Substitutions in a nanobody against armadillo repeat-containing protein 6-like

Target, armadillo repeat-containing protein 6-like from Amniota (possibly a single domain): FTDDCSVLSEICATLARLSVRNEFCQEIMDLGGLNFIVALLADCIDHQELVKHVLSAIRAIAGNDDVKDAIVNAGGTDLIILAMSRHLGNPQVCEQSCAALCMLALRKPENCRVIMEGGGALAALQAMKTHPKEVAVQVMSLFPYWDHSSFHAF

Starting nanobody (VHH), numbered sequentially along the chain: QVQLQESGGGLVQAGGSLRLSCAASGSTSNIIFMGWYRQAPGKEREQVAGITRHGGTIYADSVKGRFTISRDNDTVYLQMNSLKPEDTAVYYCAALAYGFDGGGGRRDYWGQGTQVTVSS

A model of the two together, with the target as the first chain:
């Protein structure tokens, strides 16, 4: 986090673009790129502008089914939920957070369970209540994956 | 309703160690994050360390490598090694929870604080 914010944002964008192509996914994983972006989220959790860029990159990377589990196993879902909670007043952070959670859960029921256990459903609902225009589509996309038995954990 | 009880503060010489504990009680199943914050006189409260529901940790740059946060059930610990006079502050335990309690809202809970004083 001690580097220039614009440089870190460009690194995030580059990793996202490379991960869209399946031939590069294993190379990104071998170089530790997924762990790097999750660690960057932890390090910049309070930096509102950098967090937006990191979340946007995670959202894009999560479009690749082969790497979703690596982001989750690195602790990414808990950090996304925390970032959204800390920046509840920022509609772009809330939108990007919900979109990233949606992409990580899509076609991945175990990731959905981890998100629910981490408080993701209630955090997303509060973000939607606060910023309905920016967040509603993303929260509605998450709802089919939520397990009703998990509501007791919230 | 969550109550947080801190313990373990005190006076220690520079280079020494302390271990803070924070026991959470009440409706703790909805806690998604617990952490330690500190406030020195005349300064803003700052985050020191935190731990997420699934064990992910965050640290302030000023304490990385010296402080370790951990959790055992509803009790969170902060192991503080290589203490410096700059670490002198009141340390507060905090918890973030979400409840499905009619409002569905985020709730922040704070302990009363415990003094840590590091003498040179």
């Amino acid at each position: 986090f001690t580097d220039d914010c614009s440089v870190l944002s460009e690194i995030c964008a580059t990793l996202a673009r490379l991960s869209v192509r399946n031939e590069f996914c294993q190379e990104i994983m071998d170089l530790g790129g997924l762990n790097f972006i999750v660690a960057l989220l932890a390090d910049c959790i309070d930096h509102q502008e950098l967090v937006k860029h990191v979340l946007s990159a995670i959202r894009a990377i999560a479009g690749n089914d082969d790497v979703k589990d690596a982001i989750v196993n690195a602790g990414g879902t808990d950090l996304i939920i925390l970032a959204m909670s800390r920046h509840l007043g920022n509609p772009q952070v809330c939108e990007q957070s919900c979109a990233a959670l949606c992409m990580l859960a899509l076609r991945k029921p175990e990731n959905c369970r981890v998100i629910m256990e981490g408080g993701g459903a209630l955090a997303a609902l509060q973000a939607m209540k606060t910023h309905p225009k920016e967040v509603a589509v993303q929260v509605m996309s998450l709802f089919p994956y939520w397990d009703h038995s998990s509501f007791h954990a919230f | 309703q969550v109550q947080l009880q801190e313990s373990g503060g005190g006076l220690v010489q520079a280079g020494g160690s302390l271990r803070l504990s924070c026991a959470a009680s009440g409706s703790t199943s909805n806690i998604i994050f617990m952490g330690w914050y500190r406030q020195a006189p005349g300064k803003e409260r700052e985050q020191v360390a935190g731990i997420t529901r699934h064990g992910g940790t965050i640290y302030a740059d000023s304490v990385k490598g010296r402080f370790t946060i951990s959790r055992d059930n509803d009790t969170v610990y902060l192991q503080m090694n290589s203490l410096k006079p700059e670490d002198t502050a009141v340390y507060y335990c905090a918890a973030l929870a979400y409840g499905f309690d009619g409002g569905g809202g985020r709730r922040d809970y704070w302990g009363q604080g415990t003094q840590v004083t590091v003498s040179s």

All structures and outcomes here were computed, and none has been tested by experiment.

Round 1. Predicted effect on affinity, G56→V/Y98→F/F100→L: beneficial. In CDR2, G56 had made no stable contact, whereas valine packed against target G75, D78 and L79. In CDR3, F98 stayed on target L122 and A123 but lost the tyrosine's hydrogen bond to S85 and its packing on S85 and Q126. L100 gave up target L122 and only grazed A153, and binder I32 left target G118. The valine supplied the only new packing, but this round could not apportion credit. All three substitutions entered the running best.

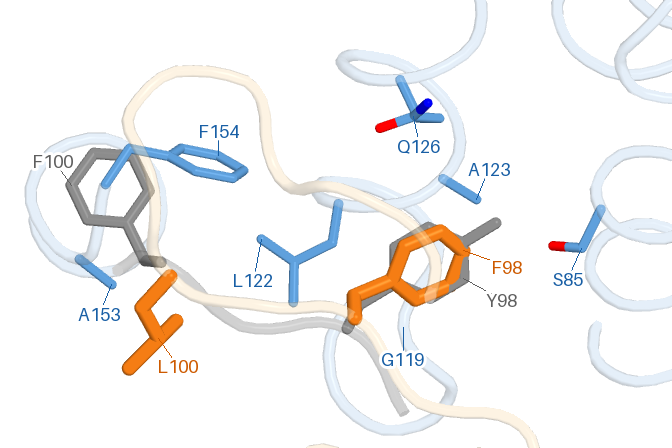
Y98→F and F100→L near target S85, L122, A123, Q126 and A153, with old side chains gray, new ones orange and target residues blue. Throughout, dashed lines are the polar contacts of just the one model drawn; the text follows the consensus of the predictions, so the two can differ.

Round 2. Under R106→Y, predicted binding to the target was impaired. The CDR3 arginine had hydrogen-bonded to the backbone of target S85. Tyrosine replaced that bond with packing against target S85, L88, A123 and Q126. The broader contact did not pay, perhaps because a rigid ring was awkward to accommodate there. The substitution was dropped.

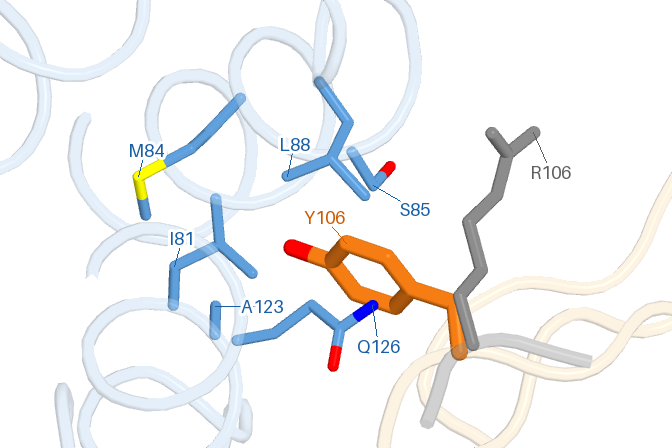
R106→Y with target S85, L88, A123 and Q126.

Round 3. Honestly, the R106→S mutant looked like an improvement in predicted binding. Serine also gave up the bond to the target S85 backbone, but it formed a hydrogen bond to target Q126. A short polar side chain may have fitted this spot more easily than arginine or tyrosine, with less flexibility to lose than arginine. S106 joined the running best.

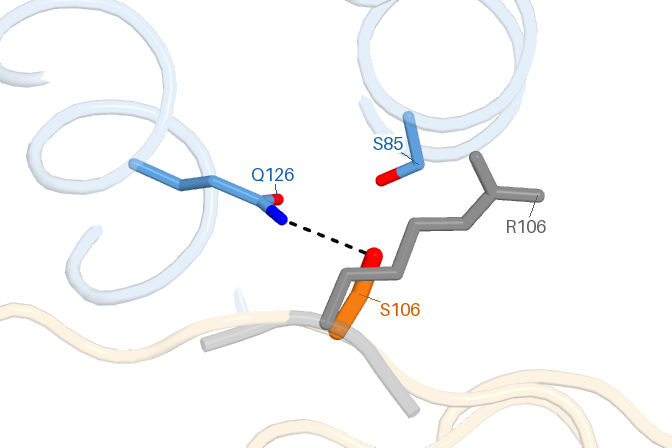
R106→S with target S85 and Q126.

Round 4. Expected effect on affinity, L96→H: detrimental. The CDR3 leucine had only brushed target L82 and S85. Histidine gained a hydrogen bond to S85, while in CDR2 binder I58 lost its packing on target A42. The ring may have shifted the binder enough to cost more than the new bond returned. L96 was retained.

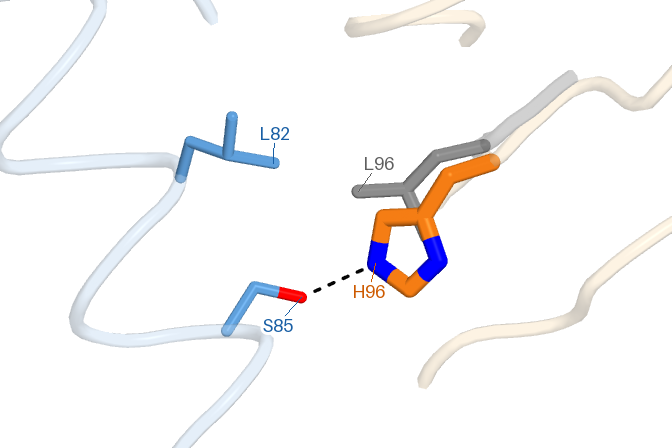
L96→H with target L82 and S85.

Round 5. With V56→K, modelled binding was preserved. Lysine kept the valine's packing on target G75 and L79, lost that on D78, and hydrogen-bonded to the backbone of target A74. Binder R53 also came to rest against target G118. The lysine's hydrocarbon stem probably stood in for valine while its amine reached a polar partner. With no clear advantage, the running best kept V56.

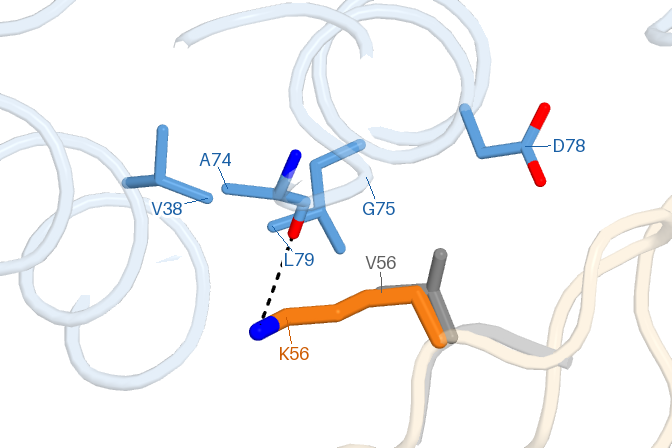
V56→K with target A74, G75, D78 and L79.

Round 6. The F33→M/F98→L/G103→A mutant looked like a wash in the predictions, although it bound in a different pose. In CDR1, F33 had lain against target L82 and R86, whereas M33 met A42 and L79. Binder position 98 moved from target L122 and A123 to I81 and L82. G103 had scarcely reached target K129, and A103 made a backbone hydrogen bond to target Q126. Because the whole binder had moved, these contacts said little about any one substitution. None was kept.

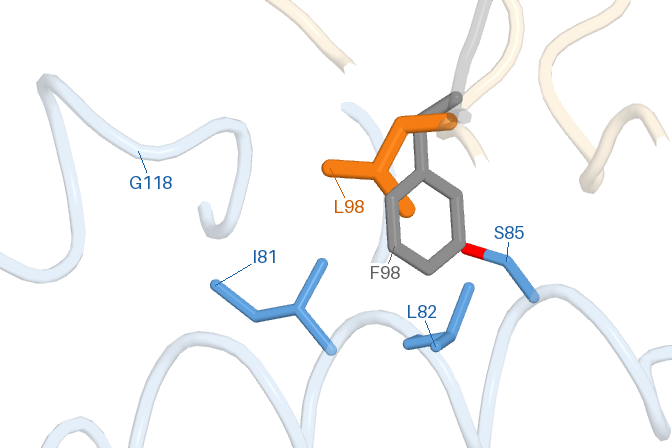
F98→L with target I81, L82, S85 and G118, the old binder laid onto the new pose.

Round 7. Predicted effect on affinity, V56→W: strongly detrimental. Valine had fitted against target G75, D78 and L79, but with tryptophan the binder could not be placed with confidence, so there were no reliable new contacts to interpret. A plausible reading was that the site accepted a compact or flexible side chain but had no room for a rigid double ring. V56 stayed.

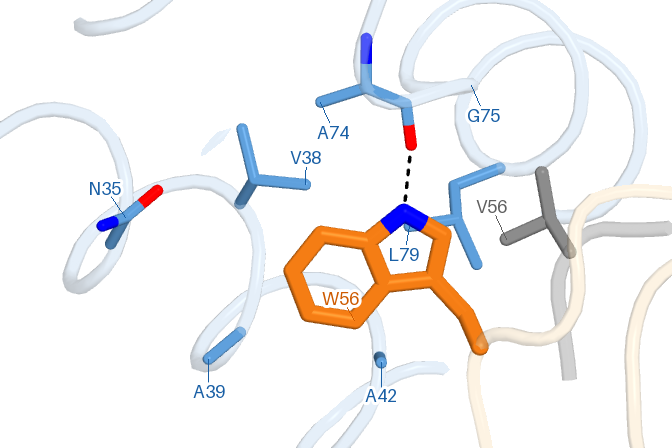
V56→W with target residues including V38, A42, A74, G75 and L79.

Round 8. Under H54→K, computed binding was severely impaired. The CDR2 histidine had hydrogen-bonded to target D78 and E117 and packed against both of them and V114. Lysine retained only the backbone hydrogen bond and the packing at D78. A positive charge might seem ideal beside two acidic residues, yet no salt bridge formed. The site appeared to need a compact polar group, correctly placed, more than it needed charge. H54 was retained.

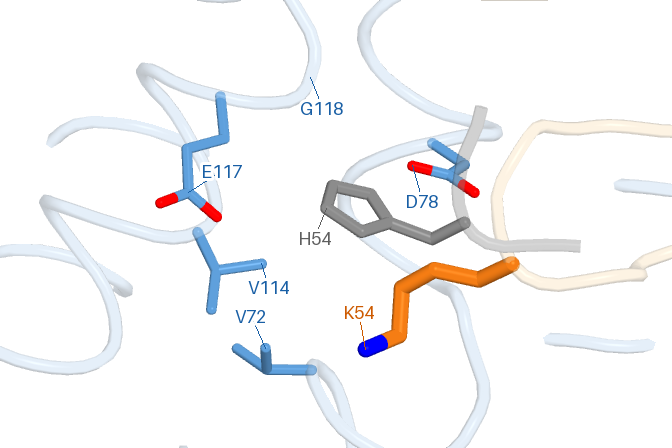
H54→K with target D78, V114 and E117.

Round 9. The V56→G mutant looked like a long step backward for predicted binding. Restoring the original glycine removed the packing on target G75, D78 and L79, and new contact between binder I58 and target L79 did not make up for it. This isolated one substitution from round 1 and showed that the valine mattered in the running best, probably by covering surface that glycine could not reach. The reversion was discarded.

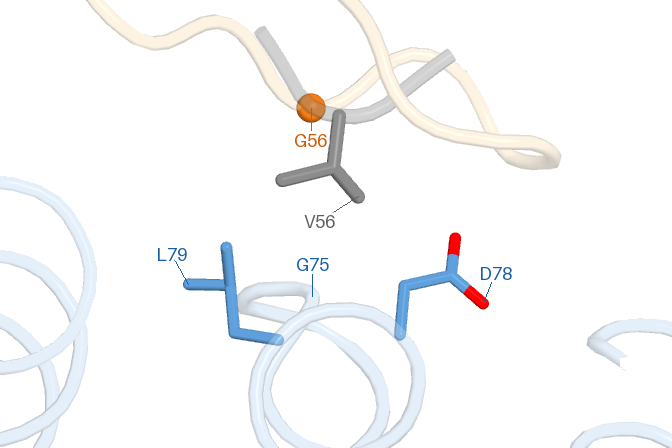
V56→G with target G75, D78 and L79.

Round 10. Modelled effect on affinity, F33→Q/T52→Y/F98→V: strongly detrimental, with a changed pose. Q33 held no lasting contact where phenylalanine had covered target L82 and R86. In CDR2, T52 had packed against and hydrogen-bonded to target D78, whereas Y52 lay on A42, L79 and L82. V98 left target L122 and A123 and merely skimmed G118. Losing aromatic packing and a polar anchor together could explain the result, but the shares could not be separated. All three were dropped.

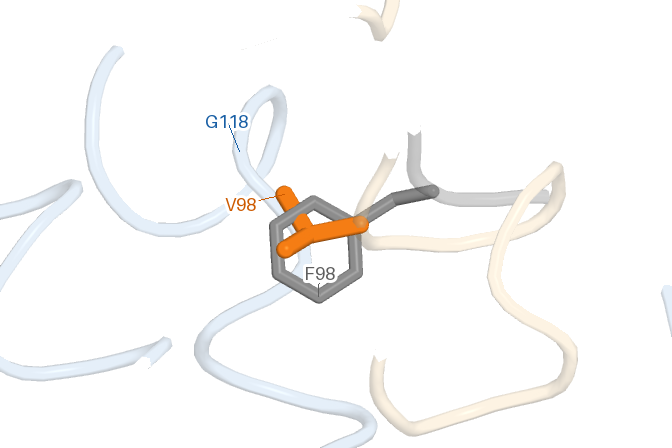
F98→V with target G118, the old binder laid onto the new pose.

Round 11. With F98→K, predicted binding to the target was badly impaired. Phenylalanine had covered target L122 and A123, and the lysine variant yielded no trustworthy pose. Placing a charged amine on that nonpolar patch would be costly, which was a likely explanation, though no dependable contacts were available to support it. F98 remained.

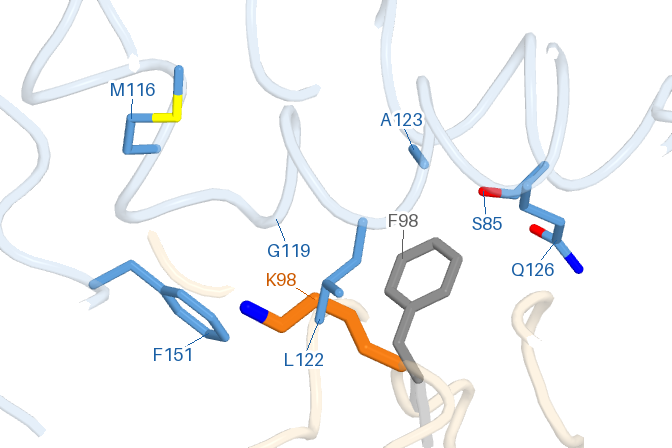
F98→K with target residues including L122, A123 and Q126, the variant laid onto the earlier design's pose.

Round 12. Honestly, the I32→L/T57→Y/I58→V mutant looked like a major step backward in the predictions. In CDR1, I32 had lightly touched target I81, S85, G118 and G119, while L32 packed on G119. Binder position 57 only grazed target A42, as either threonine or tyrosine. Shortening I58 to valine traded packing on A42 for glancing contact with target A42, I45, L79 and L82. These modest changes did not readily explain so large a loss. The running best was unchanged.

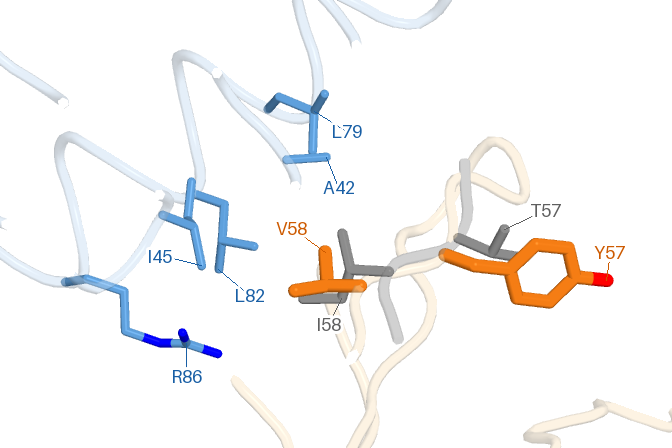
I58→V and T57→Y with target A42, I45, L79, L82 and R86.

Round 13. Effect on affinity, R53→L: none expected. The CDR2 arginine had hydrogen-bonded to the backbone of target E117, and leucine packed against the same residue instead. The even exchange suggested that neither the charge nor that bond was essential, in contrast to the demanding site at neighboring binder H54. R53 was left in place.

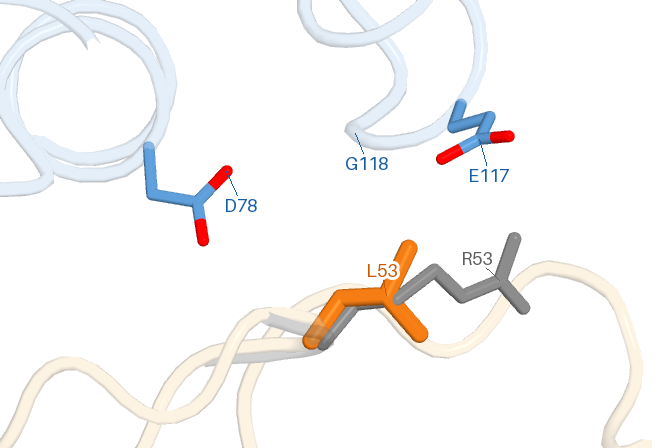
R53→L with target D78, E117 and G118.

Round 14. Under L96→E, modelled binding to the target was improved. Where leucine had made only faint contact with target L82 and S85, glutamate formed a salt bridge with target R86. Binder I32 gained packing on target I81 and L82, and binder F98 on target M84. Meanwhile binder F33 lost its contact with target R86, and binder S106 its hydrogen bond to target Q126. Pairing with the arginine's charge, which histidine had not done, probably drove the gain, helped by the resettled packing. E96 was carried into the running best.

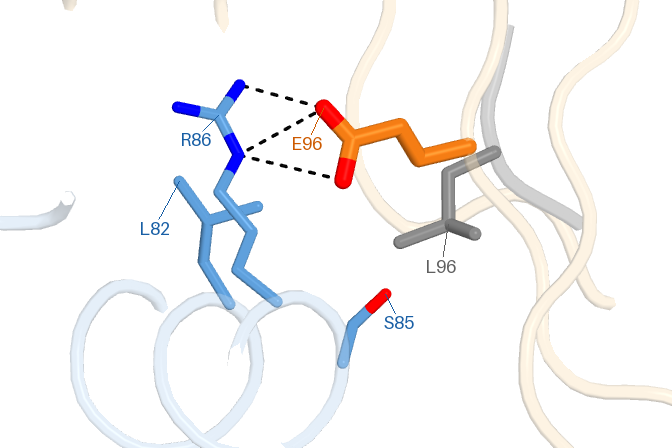
L96→E with target L82, S85 and R86.

Round 15. The I32→L mutant, this time alone, looked like a step backward in computed binding. Isoleucine now packed on target I81 and L82, and leucine shifted that contact to L82 and S85. Binder V56 gained packing on target D78, but CDR3 loosened: F98 left target M84, G105 lost its backbone hydrogen bond to target Q126, and S106 lost a bond it had been making to the target S85 backbone. Moving a branch point seemed enough to disturb the adjacent loop. I32 was retained.

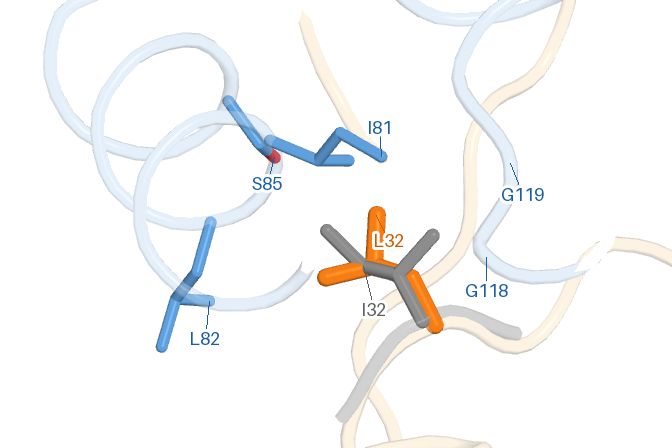
I32→L with target I81, L82 and S85.

Round 16. Predicted effect on affinity, I58→S/L100→M/G105→A: strongly detrimental. S58 lost the isoleucine's packing on target A42 and I45. M100 reached target L125 as well as L122, on which the leucine had been resting. A105 lost the glycine's backbone hydrogen bond to target Q126 and only brushed L88 and Q126. Binder framework Q47 also lost its hydrogen bond to target R86, and binder F98 its packing on target M84. The losses at 58 and 105 were plausible causes, but neither was isolated. The set was discarded.

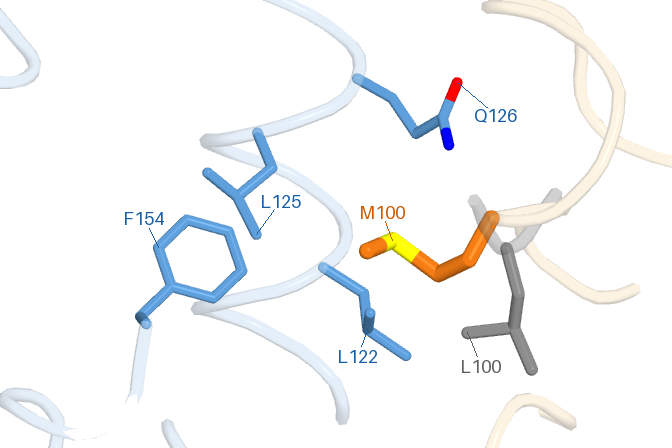
L100→M with target L122, L125, Q126 and F154.

Round 17. With H54→N/G55→E/G99→N, expected binding was preserved. N54 kept the backbone and side-chain hydrogen bonds to target D78 and the packing on D78 and E117. It lost the bond to E117 but made one to the backbone of target V114. Binder position 55 still scarcely touched target D78, position 99 kept its backbone bond to target Q126, and V56 gained packing on target D78. Asparagine appeared to reproduce much of the histidine's role, as lysine had not, although the accompanying substitutions could have masked a cost. None was adopted.

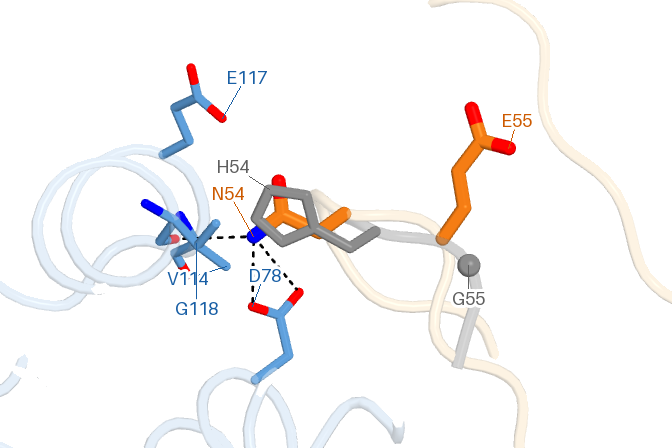
H54→N and G55→E with target D78, V114, E117 and G118.

Round 18. Honestly, the S106→T mutant looked like a wash for predicted affinity. Serine had packed on target S85 and hydrogen-bonded to its backbone. Threonine lost the bond but packed on both S85 and L88. Together with the arginine and tyrosine results, this suggested that small size mattered more here than any particular hydrogen bond. S106 stayed.

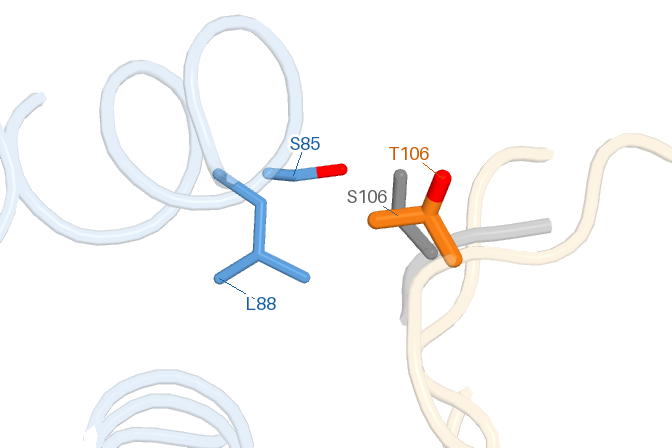
S106→T with target S85 and L88.

The best design overall came from round 14 and carried G56→V/L96→E/Y98→F/F100→L/R106→S. It had a confidently modelled interface and was predicted to bind far better than the starting nanobody.

Final sequence: QVQLQESGGGLVQAGGSLRLSCAASGSTSNIIFMGWYRQAPGKEREQVAGITRHGVTIYADSVKGRFTISRDNDTVYLQMNSLKPEDTAVYYCAAEAFGLDGGGGSRDYWGQGTQVTVSS

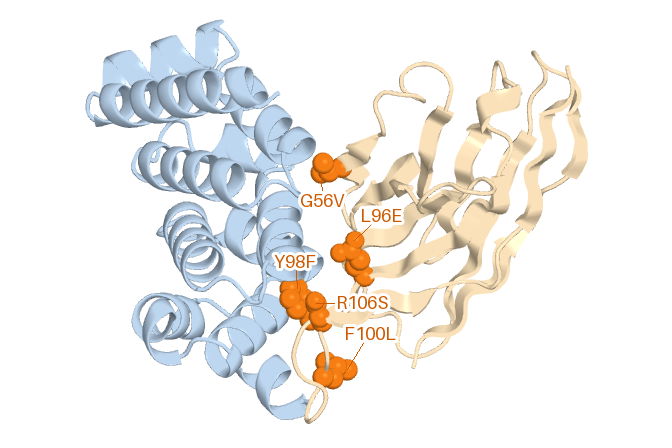
The final complex, with the target pale blue, the binder pale orange and the side chains that differ from the start as orange spheres.

On this largely helical target surface, the predictions favored well-placed polar groups among closely fitted nonpolar ones. At target D78 and E117, they favored a compact hydrogen-bonding residue at binder 54, histidine or possibly asparagine, with binder T52 also bonding to D78. Target R86 favored an acidic partner at binder 96 and also bonded to framework Q47, while framework K64 paired with target D43. Target G75 and L79 called for a moderate side chain at binder 56, with valine and lysine both serving. Target I81 and L82 favored isoleucine at binder 32, with F33 alongside on L82.

In CDR3, the favored arrangement put phenylalanine at 98 over target L122 and A123, L100 against L122, and a small serine or threonine at 106 beside target S85. The backbones of binder G99 and G105 bonded to target Q126. Binder I58, on target A42 and I45, and G105 seemed worth keeping, though both were only changed in combinations. Binder 53 tolerated leucine.

The predictions argued most strongly against glycine or tryptophan at binder 56 and lysine at 54 or 98, and plainly against leucine at 32, histidine at 96 and tyrosine at 106. Extra packing or a new hydrogen bond was not enough on its own, especially when contacts elsewhere gave way.